# Shaping a nanobody against a Desulfobacterales thioredoxin family protein

The most distinctive residue at this site is a cysteine, the first in the CxxC motif of a thioredoxin family protein from Desulfobacterales. All structures and outcomes here are computed predictions, and real binding may differ.

Target sequence: MGEPIEAEKPQGLEVKVLGPGCPNCEKLEQMVYQVMETENIIGSVEHVRDLEEIASYGLVGLPALVINGEVKSVGRFPRESQLRDWFEQAAVHGH

Starting nanobody: EVQLLESGGGLVQPGGSLRLSCAASGRTDNIYAMAWFRQAPGKERELVSEIYDDGSINYADSVKGRFTISRDNSKNTLYLQMNSLKPEDTAVYYCNAIIENGDFMLMYWGQGTLVTVSS

A model of the two together, with the target as the first chain:
Amino acid sequence: MGEPIEAEKPQGLEVKVLGPGCPNCEKLEQMVYQVMETENIIGSVEHVRDLEEIASYGLVGLPALVINGEVKSVGRFPRESQLRDWFEQAAVHGH
Amino acid sequence: EVQLLESGGGLVQPGGSLRLSCAASGRTDNIYAMAWFRQAPGKERELVSEIYDDGSINYADSVKGRFTISRDNSKNTLYLQMNSLKPEDTAVYYCNAIIENGDFMLMYWGQGTLVTVSS
Repeated sequence: MGEPIEAEKPQGLEVKVLGPGCPNCEKLEQMVYQVMETENIIGSVEHVRDLEEIASYGLVGLPALVINGEVKSVGRFPRESQLRDWFEQAAVHGH
Repeated sequence: EVQLLESGGGLVQPGGSLRLSCAASGRTDNIYAMAWFRQAPGKERELVSEIYDDGSINYADSVKGRFTISRDNSKNTLYLQMNSLKPEDTAVYYCNAIIENGDFMLMYWGQGTLVTVSS
């Protein structure tokens, strides 16, 4: 079931912002879009408001930030520099 | 710092009724939302119903018309009136609360109360 390493295409960035429509959840989503645009990073952003889906992550705080399936931030706003670092590490880096 | 305690579960026959309560204690100012979830043996936990601070309410399709969620803010208590119960409603029912705390929110869960619907 392994994928060929040489044929593996880089995957894009998938960002989820978890939170039920609160102003701070909206601000985090806006920050995510802004950093992606500034850094020319290709990816998708989803704001997950569905409480059942949010609960499936088993988190104690909101908003939360999930990047490529990994929870990166819970119940806080990451600094812009931290967000940039996470996105660049997760994203496709072209030459 | 918030504790949620469910009660009102029990054994009932199909077609019966139960009323669940969830008492919230501790720092319960600024409750943003409360909800009931349930988990049947061997299944994932699923949303049953939710109620938000603005009064909006949602139900899972499987319980619409049979269950009624309500909240008494003066007592910090969440209720679930369950009517026309079916065997597929058998589960542990959990209370969930989302509390605003400054710039973020905290999620709390109760210990659960068992509802068994058996013919």

Numbering runs sequentially along each chain, without an antibody scheme. Initially, the binder's CDR3 lies against that cysteine, C22, and pairs its backbone with target V60 and L62. Binder framework residues cover a target helix carrying L51, E52 and A55.

## CDR3 beside target V60 and N24

Design 1 makes the CDR3 mutation L106->Y, which confers essentially no predicted change in binding against the starting sequence. Both side chains only graze target V60 and G61, although binder M107 gains contact with target A55. The mutation is dropped.

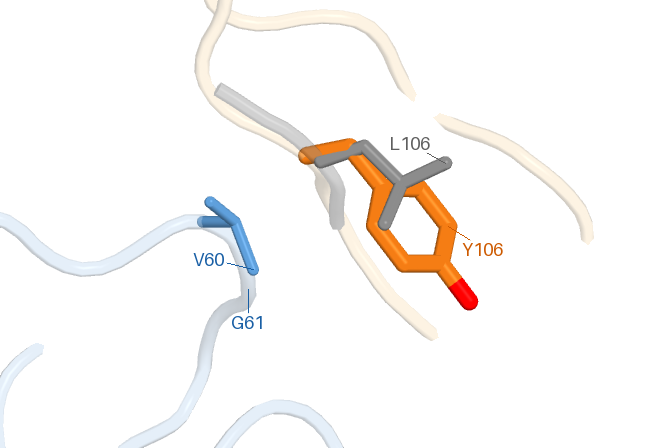
L106->Y near target V60 and G61, with the old side chain gray, the new one orange and target residues blue. The close-ups each come from a single predicted structure, whose polar contacts are dashed; the text follows the consensus of the predictions, so the two can differ.

In design 2, L106->T is a predicted gain for binding and joins the parent sequence. The smaller, polar threonine just brushes target V60. Binder M107 again reaches target A55, but it does so with tyrosine too, so the contacts don't explain the gain.

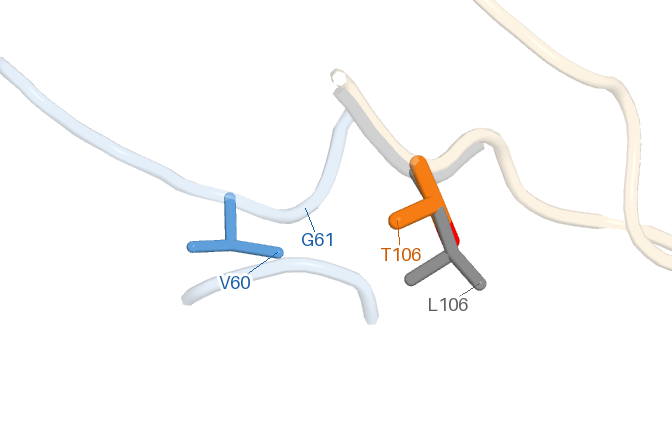
L106->T beside target V60 and G61.

With D103->E in place in design 3, modelled binding stays about level, and the parent sequence stands. This CDR3 position hydrogen-bonds to target N24 through its backbone, which probably makes the extra side-chain length unimportant.

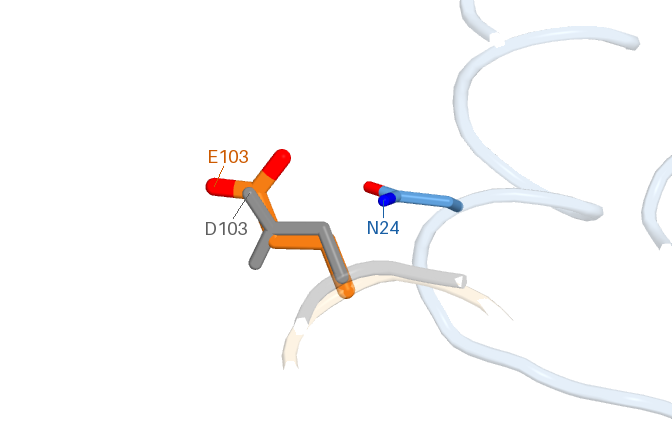
D103->E beside target N24.

## The cysteine loop and target L51

Design 4 combines A35->L in CDR1 with M105->A in CDR3, conferring greatly diminished predicted binding against the parent sequence. L35 sits more firmly on target L51 than alanine does. A105 keeps the backbone bond to target L62 but loses methionine's contact with P20 and C22. Either mutation could be responsible, and neither is kept.

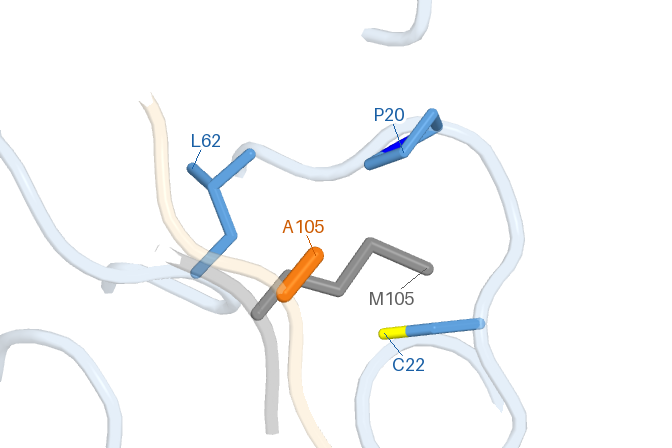
M105->A with target P20, C22 and L62.

In design 5, M105->F with T106->Y is a large predicted loss, and both are dropped. Phenylalanine keeps methionine's contacts and adds packing against target L62, while tyrosine skims V60 and G61. Giving up the favorable threonine may contribute, but the contacts show no clear cause.

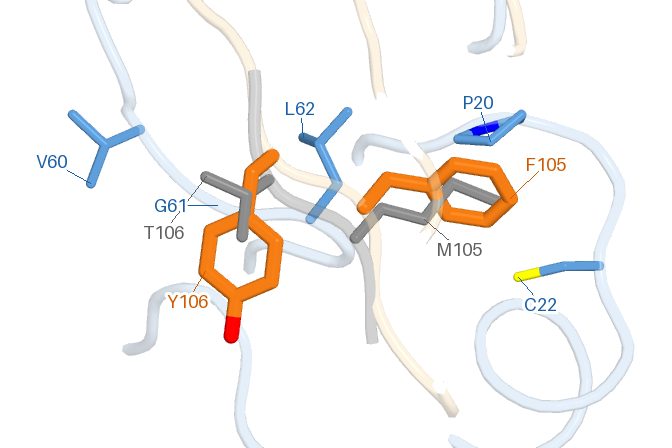
M105->F and T106->Y with target P20, C22, V60, G61 and L62.

With Y52->S in CDR2 and T106->A in design 6, expected binding falls. Serine loses tyrosine's faint touch on target L51, and alanine remains marginal beside V60 and G61. These small changes don't reveal which mutation costs more, and the parent sequence stays.

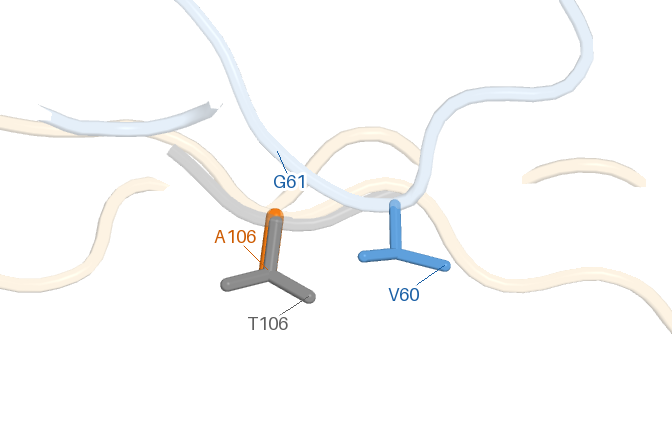
T106->A beside target V60 and G61.

## Along the CDR3 loop

Design 7 pairs I98->Q with F104->R, conferring far weaker predicted binding than the parent sequence. In the parent, I98 rests on target L51, and F104 nestles against target P63, G75, R76 and F77. The variant cannot be placed reliably, so its contacts are unknown. Making these hydrophobic side chains polar or charged plausibly spoils their packing, and neither mutation is kept.

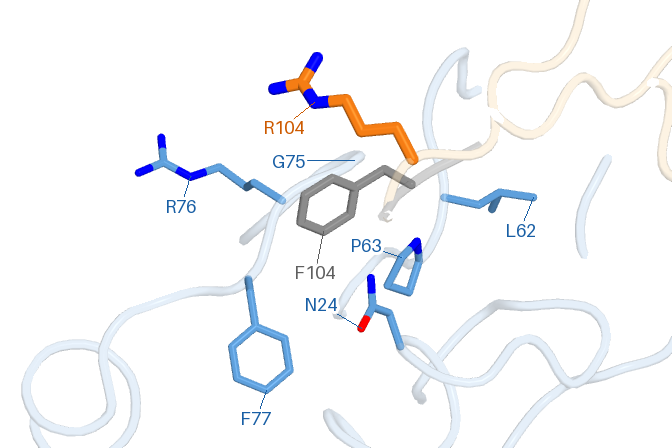
F104->R overlaid on the parent's pose, with target N24, L62, P63, G75, R76 and F77.

In design 8, N101->D is roughly binding-neutral in the prediction and is not retained. Neither the amide nor the acid makes lasting contact with the target, which likely explains the indifference. Binder M107 loses contact with target A55 at no apparent cost.

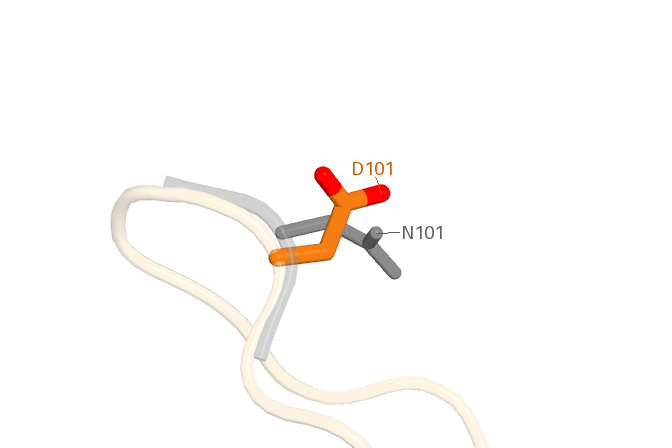
N101->D, with no target residue near enough to draw.

## CDR2 at target R49, CDR3 at the cysteine

With Y52->R and M105->G in design 9, predicted binding rises, and both enter the parent sequence. Where tyrosine only grazes target L51, arginine lies against it and hydrogen-bonds to the backbone of target R49. Glycine gives up packing on target P20 and C22 but keeps the backbone bond to L62. Meanwhile, binder Y32, I98 and A33 gain contact with target C22, P20 and L51, respectively. Removing methionine may let its neighbors settle closer, though this design can't separate the mutations.

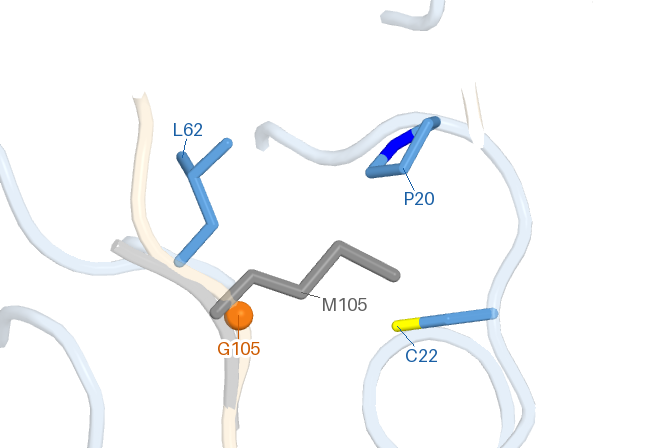
M105->G with target P20, C22 and L62.

Design 10 carries R52->H and I98->F, which confer much poorer computed binding than the parent sequence. The shorter histidine loses the bond to target R49. Phenylalanine trades target L51 for C22, and binder E50 ends up near target D50, a potentially repulsive pairing of acids. Any of these could contribute, and both mutations are discarded.

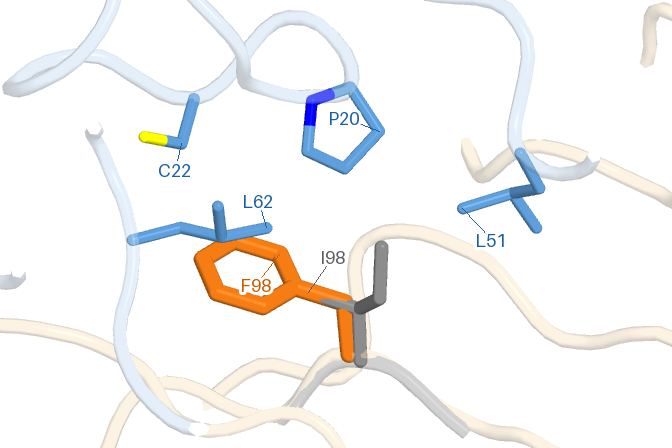
I98->F among target P20, C22, L51 and L62.

In design 11, R52->G alone is a large loss for predicted binding, so arginine stays. The bond to target R49 and the packing against L51 disappear, and binder F37 also leaves L51. Arginine seems to suit this spot because its long aliphatic stem can cover leucine while its tip donates a hydrogen bond.

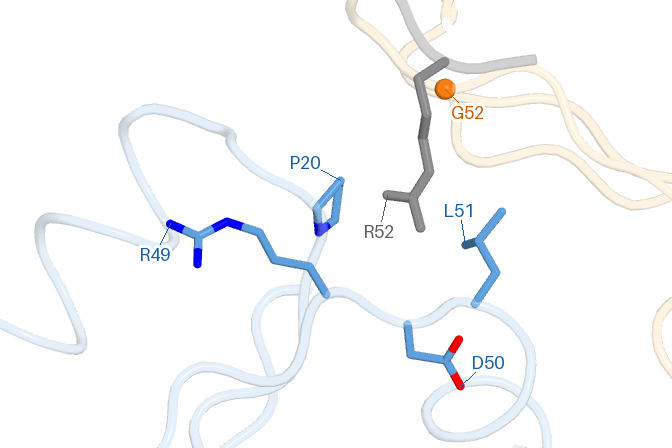
R52->G with target P20, R49, D50 and L51.

With G105->Y in design 12, modelled binding falls, and glycine stays. Tyrosine keeps the backbone bond to target L62 and reaches C22, but binder Y32 loses C22, and binder A33 and R52 lose their packing against L51. The bulky ring may be unsettling its neighbors.

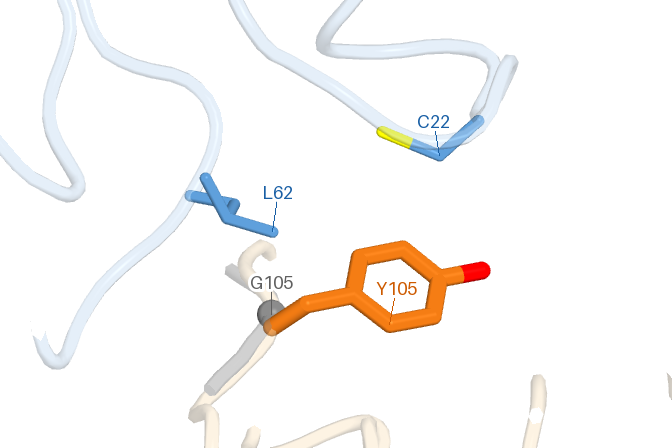
G105->Y beside target C22 and L62.

## The contacts at target N24, R49 and L51

Design 13 combines A33->V in CDR1 with D103->G, conferring improved predicted binding over the parent sequence, and both are carried forward. Valine offers target L51 a larger hydrophobic group, while binder E50 and R52 cease packing there. Glycine retains the backbone bond to target N24, and binder F104 gains target L62. Better packing or a more pliable loop could each explain the gain.

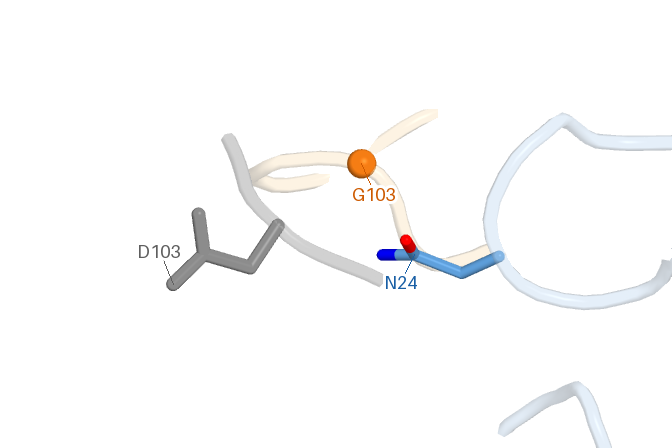
D103->G beside target N24.

In design 14, the double reversion R52->Y and G103->D is a large predicted loss and is dropped. Tyrosine loses the bond to target R49 and finds no stable replacement. Aspartate keeps the backbone bond to target N24 and adds packing there, while binder F104 loses N24 and L62. The result fits arginine's importance in design 11, although aspartate may share the blame.

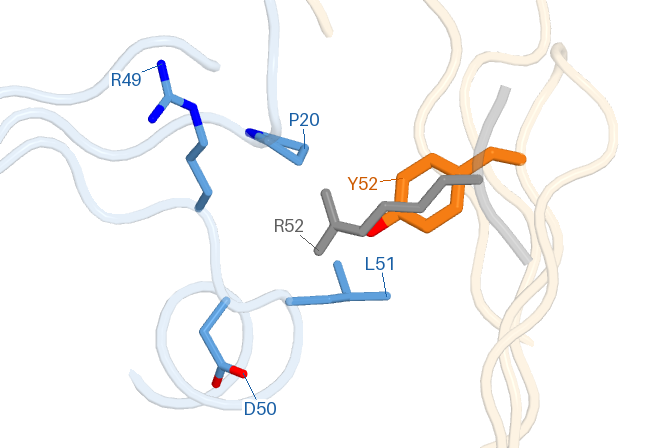
R52->Y with target P20, R49, D50 and L51.

## The backbone pairing with target L62

With G105->A in design 15, expected binding stays about level, leaving the parent sequence unchanged. The backbone bond to target L62 persists, and the methyl group adds no packing of its own. This tolerance casts some suspicion on A35->L in design 4, though the backgrounds differ.

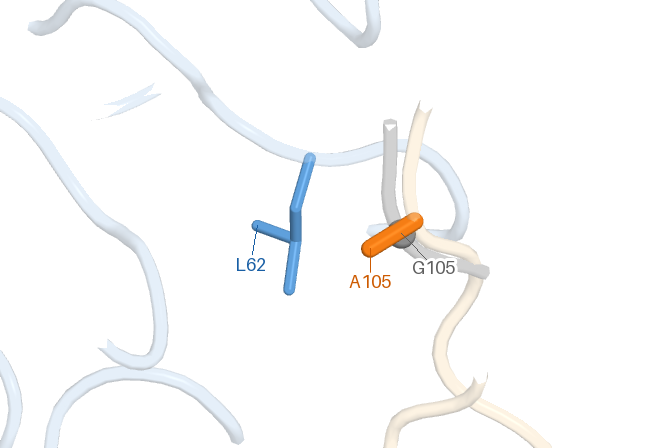
G105->A beside target L62.

Design 16 makes G105->P, which confers no appreciable change in predicted binding against the parent sequence and is not adopted. Proline adds contact with target C22 and L62 and preserves the backbone bond. Since proline has no amide hydrogen, that bond presumably uses its carbonyl.

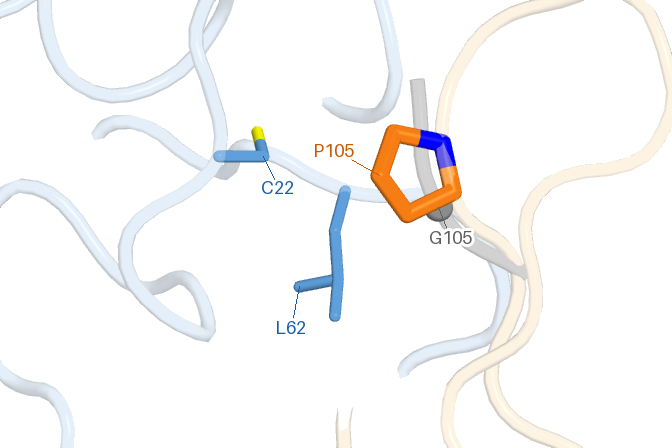
G105->P beside target C22 and L62.

## The whole interface

The best overall is design 13, predicted to bind far better than the start. It carries A33->V, Y52->R, D103->G, M105->G and L106->T.

Final sequence: EVQLLESGGGLVQPGGSLRLSCAASGRTDNIYVMAWFRQAPGKERELVSEIRDDGSINYADSVKGRFTISRDNSKNTLYLQMNSLKPEDTAVYYCNAIIENGGFGTMYWGQGTLVTVSS

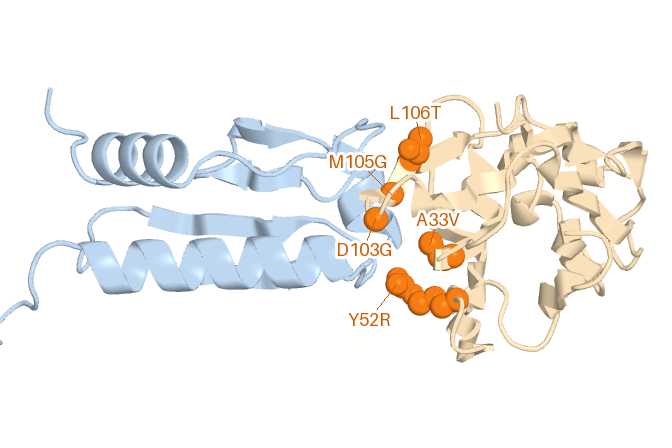
The final complex, with the target pale blue, the binder pale orange and side chains that differ from the start as orange spheres.

The predictions favor hydrophobic cover combined with hydrogen bonds to the target's backbone. Binder V33, F37, I98, M107 and W109 cover the target helix around L51 and A55, binder Y32 lies over P20 and C22, and binder F104 fills the patch around P63 and F77. Most of these are never varied alone, so their support is mainly structural.

The clearest side-chain preferences in the binder are arginine at 52, reaching the backbone of target R49, and threonine over leucine at 106. Binder positions 103, 105 and 107 bond through their backbones to target N24, L62 and V60. Glycine suits 103, and 105 accepts compact glycine, alanine or proline.

The predictions argue against removing binder R52 or putting an aromatic ring at 105. On the less certain evidence of paired mutations, they also disfavor enlarging A35 or I98, or replacing I98 and F104 with polar or charged residues.